# Nanobody substitutions against TfoX1

The target is DNA transformation protein TfoX1 from Pseudomonadota: MSQFVQSLHEVFERMGRIDARRMFGGHGIYHDGRMFALVVKDTLYLKADADTLAEFEKRGLPAFGYEREGRRTEMSYRQAPEEIFEDREEAMRWGRLAWEAALRAAAPKRVRGAAAKKRKGKAR

The starting nanobody, numbered sequentially like the target: QVQLVESGGGLVQAGGSLRLSCAASGSTVSIFAVGWYRQAPGKQRDFLAVIFSDGSTNYADSVKGRFTISRDNAKNTAYLQMNSLKVEDTAVYYCAAADIDYDQKEYWGQGTQVTVSS

Computed backbone of the complex, before any changes:
């Protein structure tokens, strides 16, 4: 485990306890059992979604694997702003944005897709 | 429950190419991160490549430029194109999939043998 990954425990200490787990040649970063960030080549990426994406785009933070222009409009993970490594308050704020996006992604859907409503009285 | 089945392995001469497939089946409705690993006799399982749900990829340095990962979501299948094969590429190749947005459970295939002869 790299020194960079080890340092994330301290970086996110105000958010709470995190765990780093090896995955796919990098590390997944977990809080309360849910992955909210990933590390690839010592670069930290935070979970984003439609609710938080504007915060990342406003600061020009690139998507993980961003080279593919025009291919996708939504990316799950965006590079973390550099200030979080020196500012614990900002680390907590950005970490919570990511974790809340991870929680929204995990929320169960009771109805899969828009099933057509069936009226009583039948088609035969 | 996701099931993964690798295919496309076999015997190939050094310098040759193979395309491995990883077909997924099950009751999932999520797009997964899919990766390839290999394990040579007496060695630990090595990471090779991953393709994430957004299409971004990452490769181990040992295979950059020779191996290409891709996916076809309509067929629920990922591929590993292996070019310029060397004898040291001989191994059992495994695909793995994980839903990194939801439950993060890893699913593994049973492996396919690739043997590269000189």
């Amino acid at each position: 485990m790299s020194q960079f990954v080890q340092s994330l425990h301290e970086v996110f200490e105000r958010m709470g306890r995190i765990d780093a787990r090896r995955m796919f040649g990098g590390h997944g970063i977990y809080h309360d059992g849910r992955m909210f960030a990933l590390v690839v080549k010592d670069t930290l990426y935070l979970k984003a979604d439609a609710d938080t994406l504007a915060e990342f785009e406003k600061r020009g933070l690139p998507a993980f694997g961003y080279e593919r222009e025009g291919r996708r409009t939504e990316m799950s993970y965006r590079q973390a702003p550099e200030e979080i490594f020196e500012d614990r308050e900002e680390a907590m704020r950005w970490g919570r944005l990511a974790w809340e996006a991870a929680l929204r992604a995990a929320a169960p859907k009771r109805v899969r897709g828009a099933a057509a409503k069936k009226r009583k009285g039948k088609a035969r | 429950q996701v099931q993964l089945v690798e295919s496309g392995g076999g015997l190939v001469q050094a310098g040759g190419s193979l395309r491995l497939s990883c077909a997924a089946s099950g009751s999932t409705v999520s797009i997964f991160a899919v990766g390839w690993y290999r394990q040579a006799p007496g060695k630990q399982r090595d990471f090779l490549a991953v393709i994430f749900s957004d299409g971004s990829t990452n490769y181990a340095d040992s295979v950059k430029g020779r191996f290409t990962i891709s996916r076809d979501n309509a067929k629920n299948t990922a591929y590993l194109q292996m070019n310029s094969l060397k004898v040291e590429d001989t191994a059992v190749y495994y695909c793995a999939a994980a839903d990194i947005d939801y439950d993060q459970k890893e699913y593994w295939g049973q492996g396919t043998q690739v043997t590269v002869s000189s």

All structures and binding changes here are computed predictions, with nothing measured at the bench.

## 1. V29Q

With V29Q in CDR1, computed binding goes down. Neither side chain holds a steady contact with TfoX1, so the effect looks indirect. The nanobody shifts: its A96 gains the target's F24 and its I100 trades target M35 for M75, while its Y102 leaves target R34 and A105.

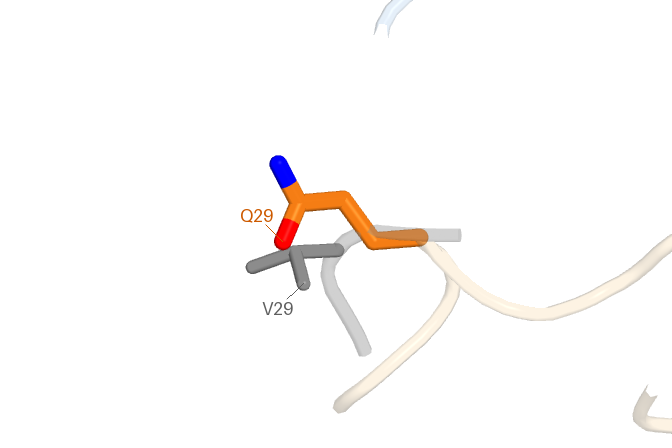
V29Q, with the old binder laid onto the new pose and no target residue near enough to draw; close-ups show old side chains in gray, new ones in orange and target residues in blue. Throughout, dashed lines are the polar contacts of just the one model drawn; the text goes by what most predictions agree on, which may be fewer bonds.

## 2. Y102W

Y102W in CDR3 ranks far lower than the baseline. The tyrosine rests against the target's helical A105, and its backbone hydrogen-bonds to target R34. Tryptophan's larger ring may fit poorly, but the variant has no reliable docking to check that against.

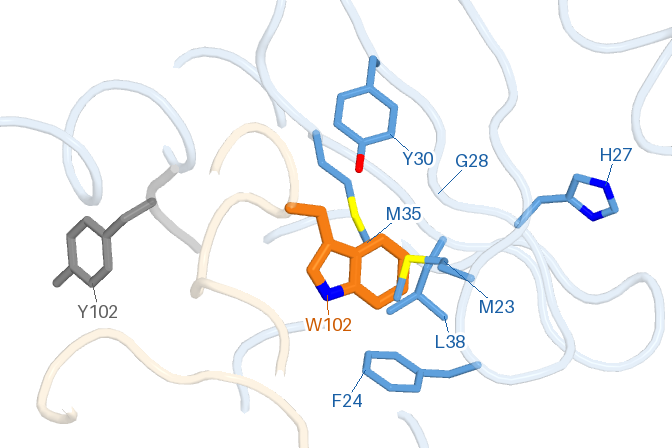
Y102W laid onto the earlier pose, with target M23, F24, H27, Y30, M35 and L38 among the residues drawn.

## 3. S53D

The modelled interface deteriorates sharply with S53D in CDR2. Serine only grazes target R72, and the aspartate variant cannot be placed with confidence. Added charge or bulk may be unwelcome, though so faint a contact explains little.

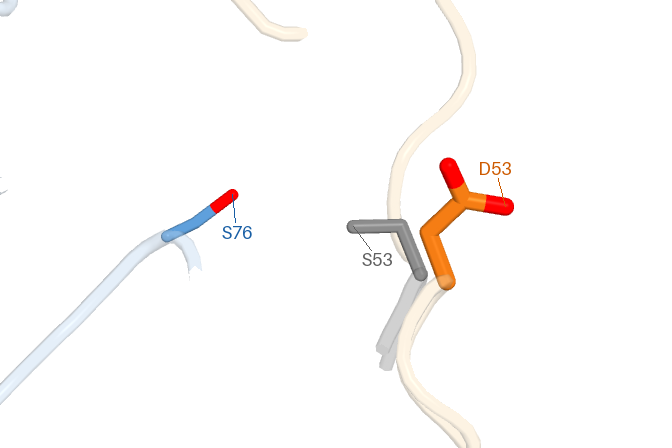
S53D laid onto the earlier pose, beside target S76.

## 4. F52P

F52P, also in CDR2, sends computed binding far down. Phenylalanine lies against target F64, whereas the proline variant finds no convincing pose. Proline removes the aromatic ring and restricts the backbone, and either could be responsible.

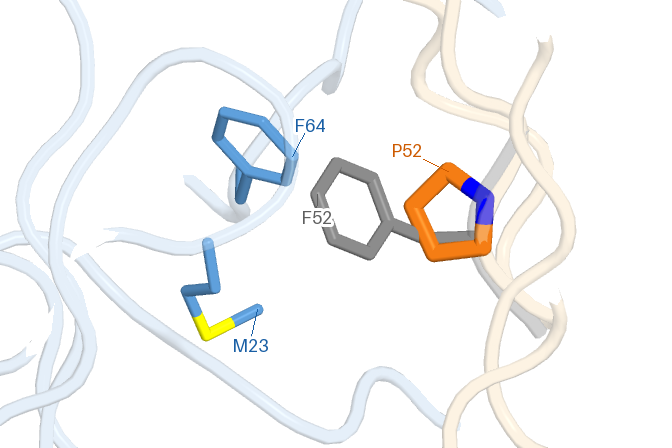
F52P laid onto the earlier pose, with target M23 and F64.

## 5. Y102D

The Y102D variant ranks lower. Aspartate keeps neither the backbone hydrogen bond to target R34 nor the packing on target A105. The pose moves, and the nanobody's Q104 comes off target M35. A short, charged side chain seems unable to hold this part of CDR3 in place.

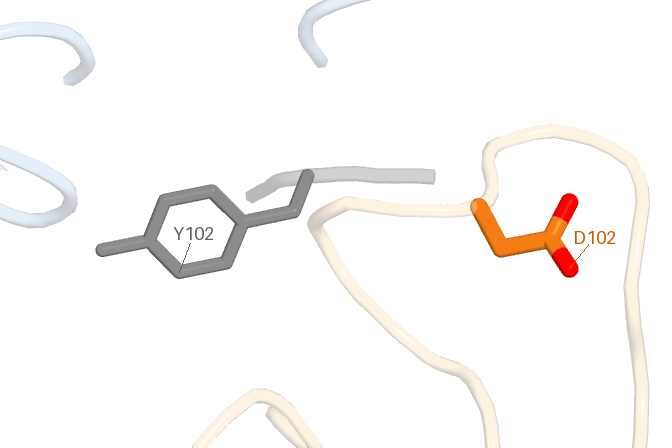
Y102D, with the old binder laid onto the new pose and no target residue within drawing range.

## 6. A33V

A33V in CDR1 raises computed binding and becomes the baseline. Both residues touch target F24, a loop residue that the nanobody surrounds with Y37, F47, V50 and A98. The pose adjusts, bringing the nanobody's A96 against that ring too. Valine's extra methyl groups probably make this hydrophobic pocket snugger.

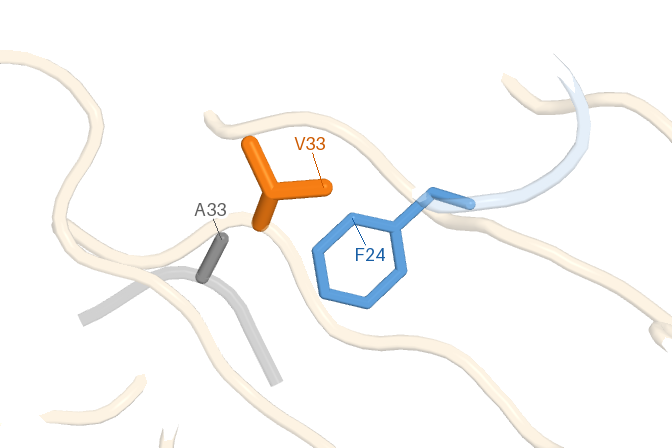
A33V beside target F24.

## 7. G26P and S30N

Together, G26P and S30N in CDR1 rank lower. Neither position has a lasting target contact before or after, yet the pose shifts and the nanobody's I100 loses a backbone hydrogen bond to target Y77. A change in loop shape is plausible, but the two substitutions cannot be separated.

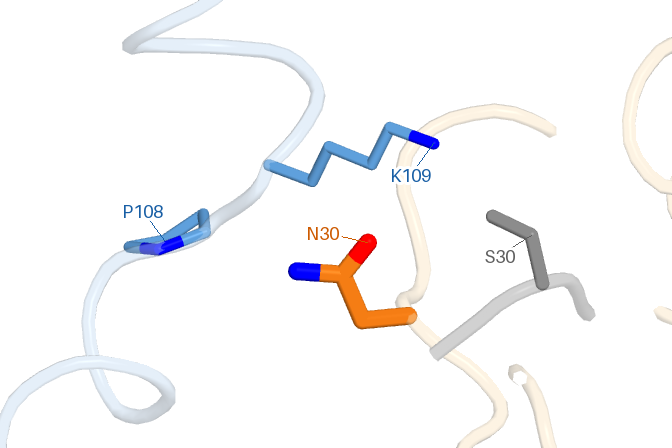
S30N, with the old binder laid onto the new pose, near target P108 and K109.

## 8. Y102I

Computed binding goes down with Y102I. In this baseline, tyrosine packs against target A105 and P108 and keeps its backbone bond to R34, while isoleucine merely brushes A105. The nanobody's Q104 also loses its packing on target R34 and its hydrogen bond to the M35 backbone. Hydrophobicity alone apparently does not suffice at position 102.

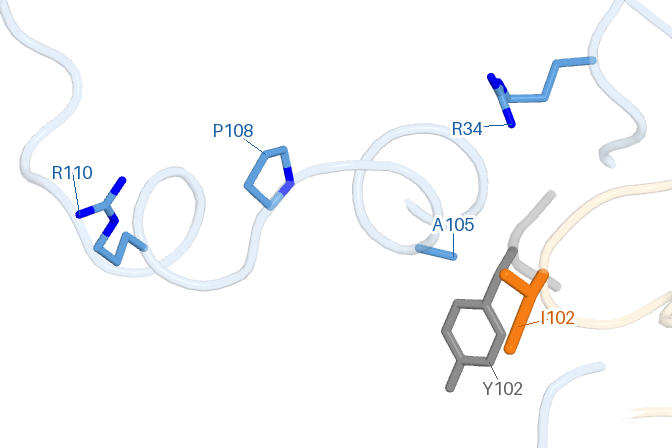
Y102I with target R34, A105, P108 and R110.

## 9. G35N and Y102H

Pairing G35N in CDR1 with Y102H makes the modelled interface deteriorate badly. In the baseline, glycine sits at the fringe of target F24 and tyrosine meets target R34, A105 and P108. The variant yields no trustworthy pose. Asparagine might crowd the pocket or histidine might unsettle CDR3, and this pair cannot tell us which.

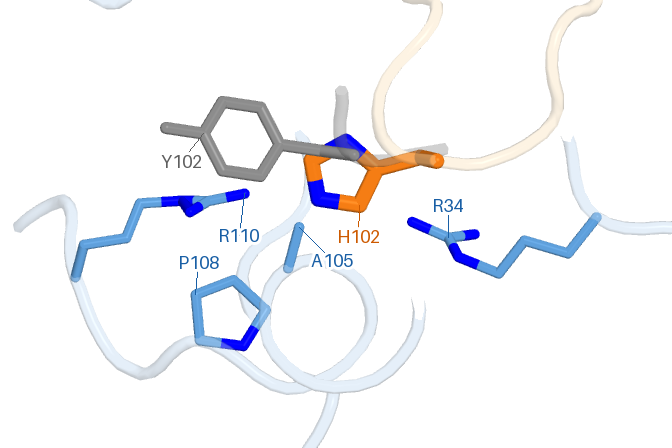
Y102H laid onto the earlier pose, with target R34, A105, P108 and R110.

## 10. F52W

The modelled interface improves with F52W, which joins A33V in the baseline. Phenylalanine had come to rest on target V40 and M75. After a shift in pose, tryptophan lies against target F24, L38, V40 and F64. Its broader ring appears to bridge the F24 pocket and the neighbouring hydrophobic surface.

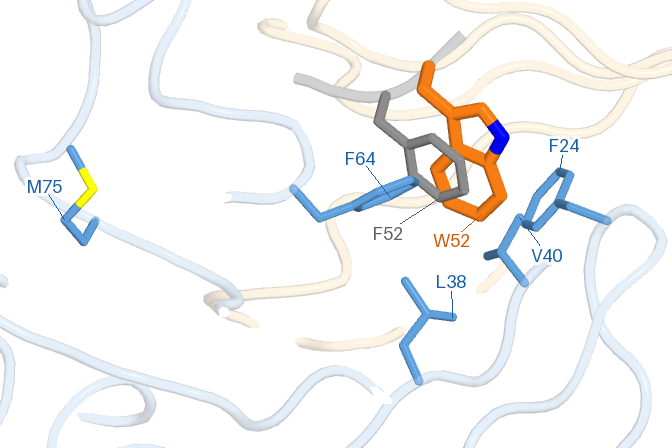
F52W with target F24, L38, V40, F64 and M75.

## 11. D54N and I100L

D54N in CDR2 plus I100L in CDR3 ranks higher, and both are carried forward. Aspartate only skims target G65 and R68, while asparagine hydrogen-bonds to the target's F64 backbone and packs on M75. Its amide can donate a hydrogen bond, which a carboxylate cannot.

At position 100, isoleucine's packing on target M35 and Y77 and its backbone bond to Y77 give way to leucine packing on M23 and M35, both good hydrophobic partners. The pose shifts, and the nanobody's Y37 stops packing on target F24. Either substitution, or both, could account for the gain.

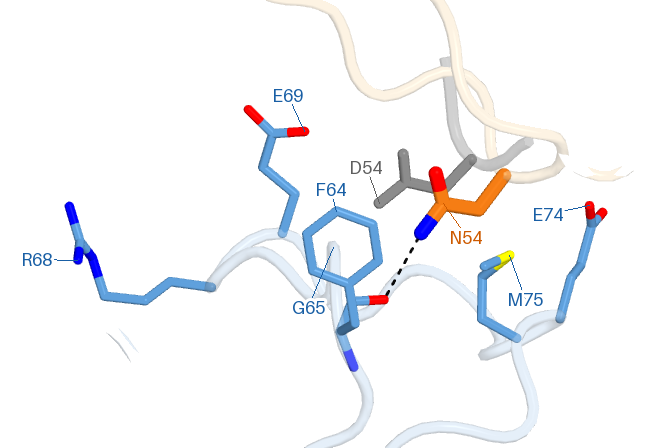
D54N with target F64, G65, R68, E69, E74 and M75.

## 12. S53G

S53G leaves computed binding about level, so the baseline keeps serine. Serine now lightly touches target E74 and M75, and glycine just reaches T73. Taken with S53D, this suggests that the hydroxyl is dispensable but that the position suits a small, uncharged residue.

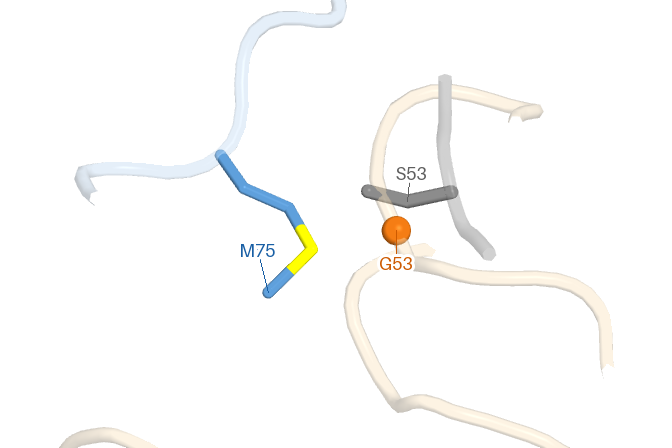
S53G near target M75.

## 13. Y102R

Y102R ranks about even with the baseline and is not kept. Arginine gives up tyrosine's packing, now on target A106, but preserves the backbone hydrogen bond to target R34. Aspartate and isoleucine both lost that bond in earlier baselines, so supporting it may matter more than having a ring.

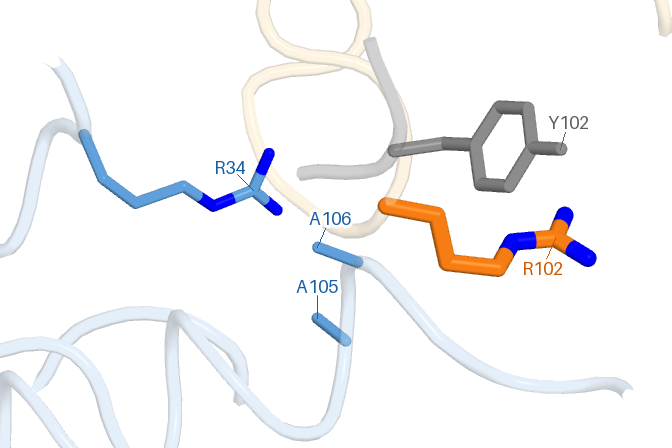
Y102R with target R34, A105 and A106.

## 14. Q104D

With Q104D in CDR3, the modelled interface deteriorates. Glutamine lies along target R34 and M35 and hydrogen-bonds to the M35 backbone. Aspartate still touches M35 but packs on and hydrogen-bonds to target Y30 instead. As the pose shifts, the nanobody's D101 and Y102 lose their backbone bonds to target R34, and a new backbone bond from D101 to target K47 apparently fails to compensate.

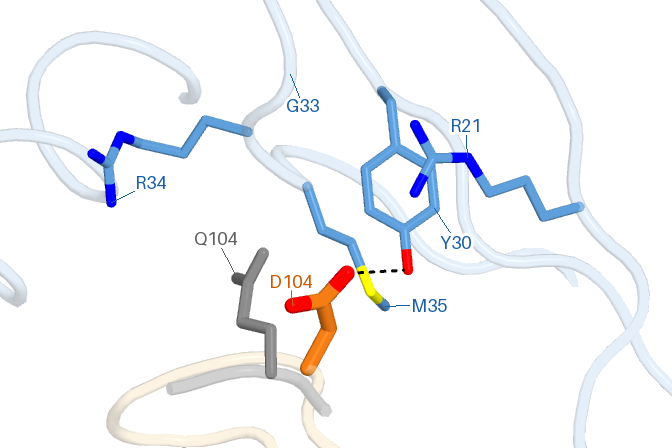
Q104D with target R21, Y30, G33, R34 and M35.

## 15. N54G

Computed binding hardly changes with N54G, and asparagine stays. Glycine drops the bond to the target's F64 backbone and the packing on M75, only grazing Y66 and T73. Meanwhile, the nanobody's D101 gains a hydrogen bond to the target's S76 backbone, and its Y102 reaches target A105. These gains may offset the loss, or asparagine's contacts may simply matter little.

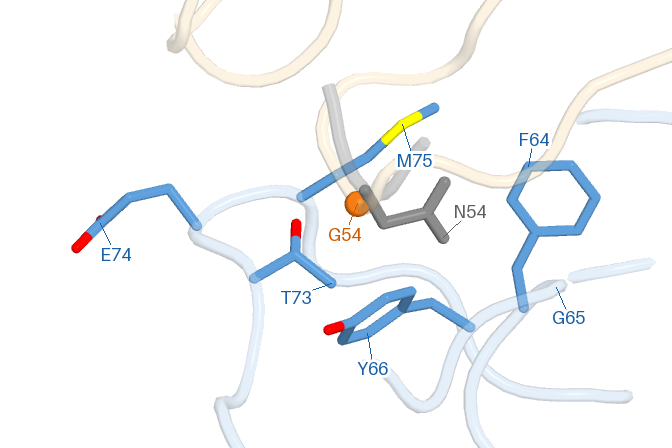
N54G with target F64, G65, Y66, T73, E74 and M75.

## 16. L100R

L100R drives computed binding steeply down. Leucine nestles against target M23 and M35, whereas arginine finds no stable partner. The nanobody moves, its W52 leaves target L38, and its D101 loses both the backbone bond to target R34 and the salt bridge to K47. A positive charge is likely a poor match for this methionine patch.

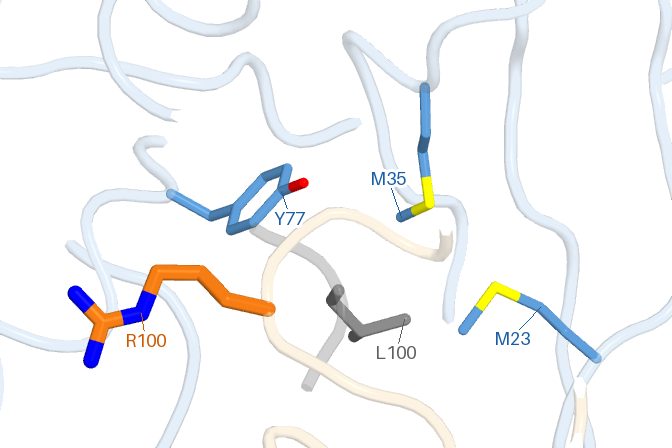
L100R with target M23, M35 and Y77.

## 17. G35T and A96V

The combination of G35T in CDR1 and A96V in CDR3 ranks lower. Threonine packs on target F24, which glycine hardly reaches, but valine loses alanine's contact with that ring. The nanobody's V33 and A98 also lose F24, its L100 moves from target M23 to F24, and its E106 picks up M23. The pocket may be overfilled, though neither substitution is tested alone.

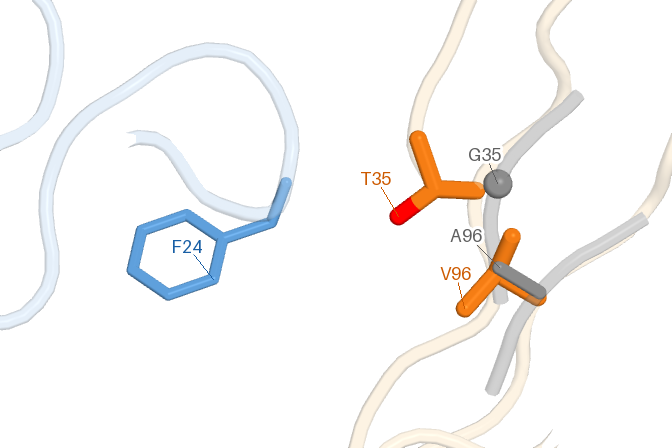
G35T and A96V around target F24.

## What TfoX1 wants from a binder

The best design carries A33V, F52W, D54N and I100L, and ranks far higher than the start, with a confidently predicted interface: QVQLVESGGGLVQAGGSLRLSCAASGSTVSIFVVGWYRQAPGKQRDFLAVIWSNGSTNYADSVKGRFTISRDNAKNTAYLQMNSLKVEDTAVYYCAAADLDYDQKEYWGQGTQVTVSS

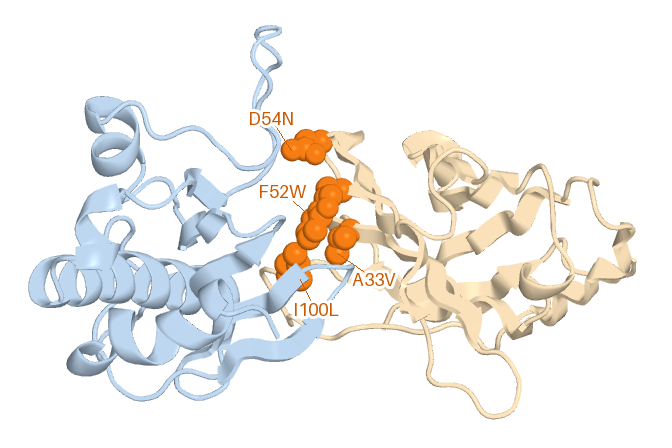
The final complex, with the target in pale blue, the binder in pale orange and side chains that differ from the start as orange spheres.

The predictions favor a close hydrophobic fit around target F24, supplied by nanobody V33, F47, V50, W52, A96 and A98, with Y37 hydrogen-bonding to the F24 backbone. Position 52 does best with a large aromatic that also covers target L38, V40, F64 and M75. Position 100 suits an aliphatic side chain against target M23 and M35.

They also favor keeping CDR3's polar attachments: acidic D101 paired with target K47, the backbones of residues 101 and 102 bonded to target R34, and the Q104 amide bonded to the M35 backbone. Tyrosine or arginine serves at 102, serine or glycine at 53, and asparagine or glycine at 54.

The substitutions to avoid, on these predictions, are proline at 52, aspartate at 53 or 104, arginine at 100, and tryptophan, aspartate or isoleucine at 102. Enlarging 35 and 96 together is also disfavored, and CDR1 changes can lower computed binding even at positions with no steady target contact.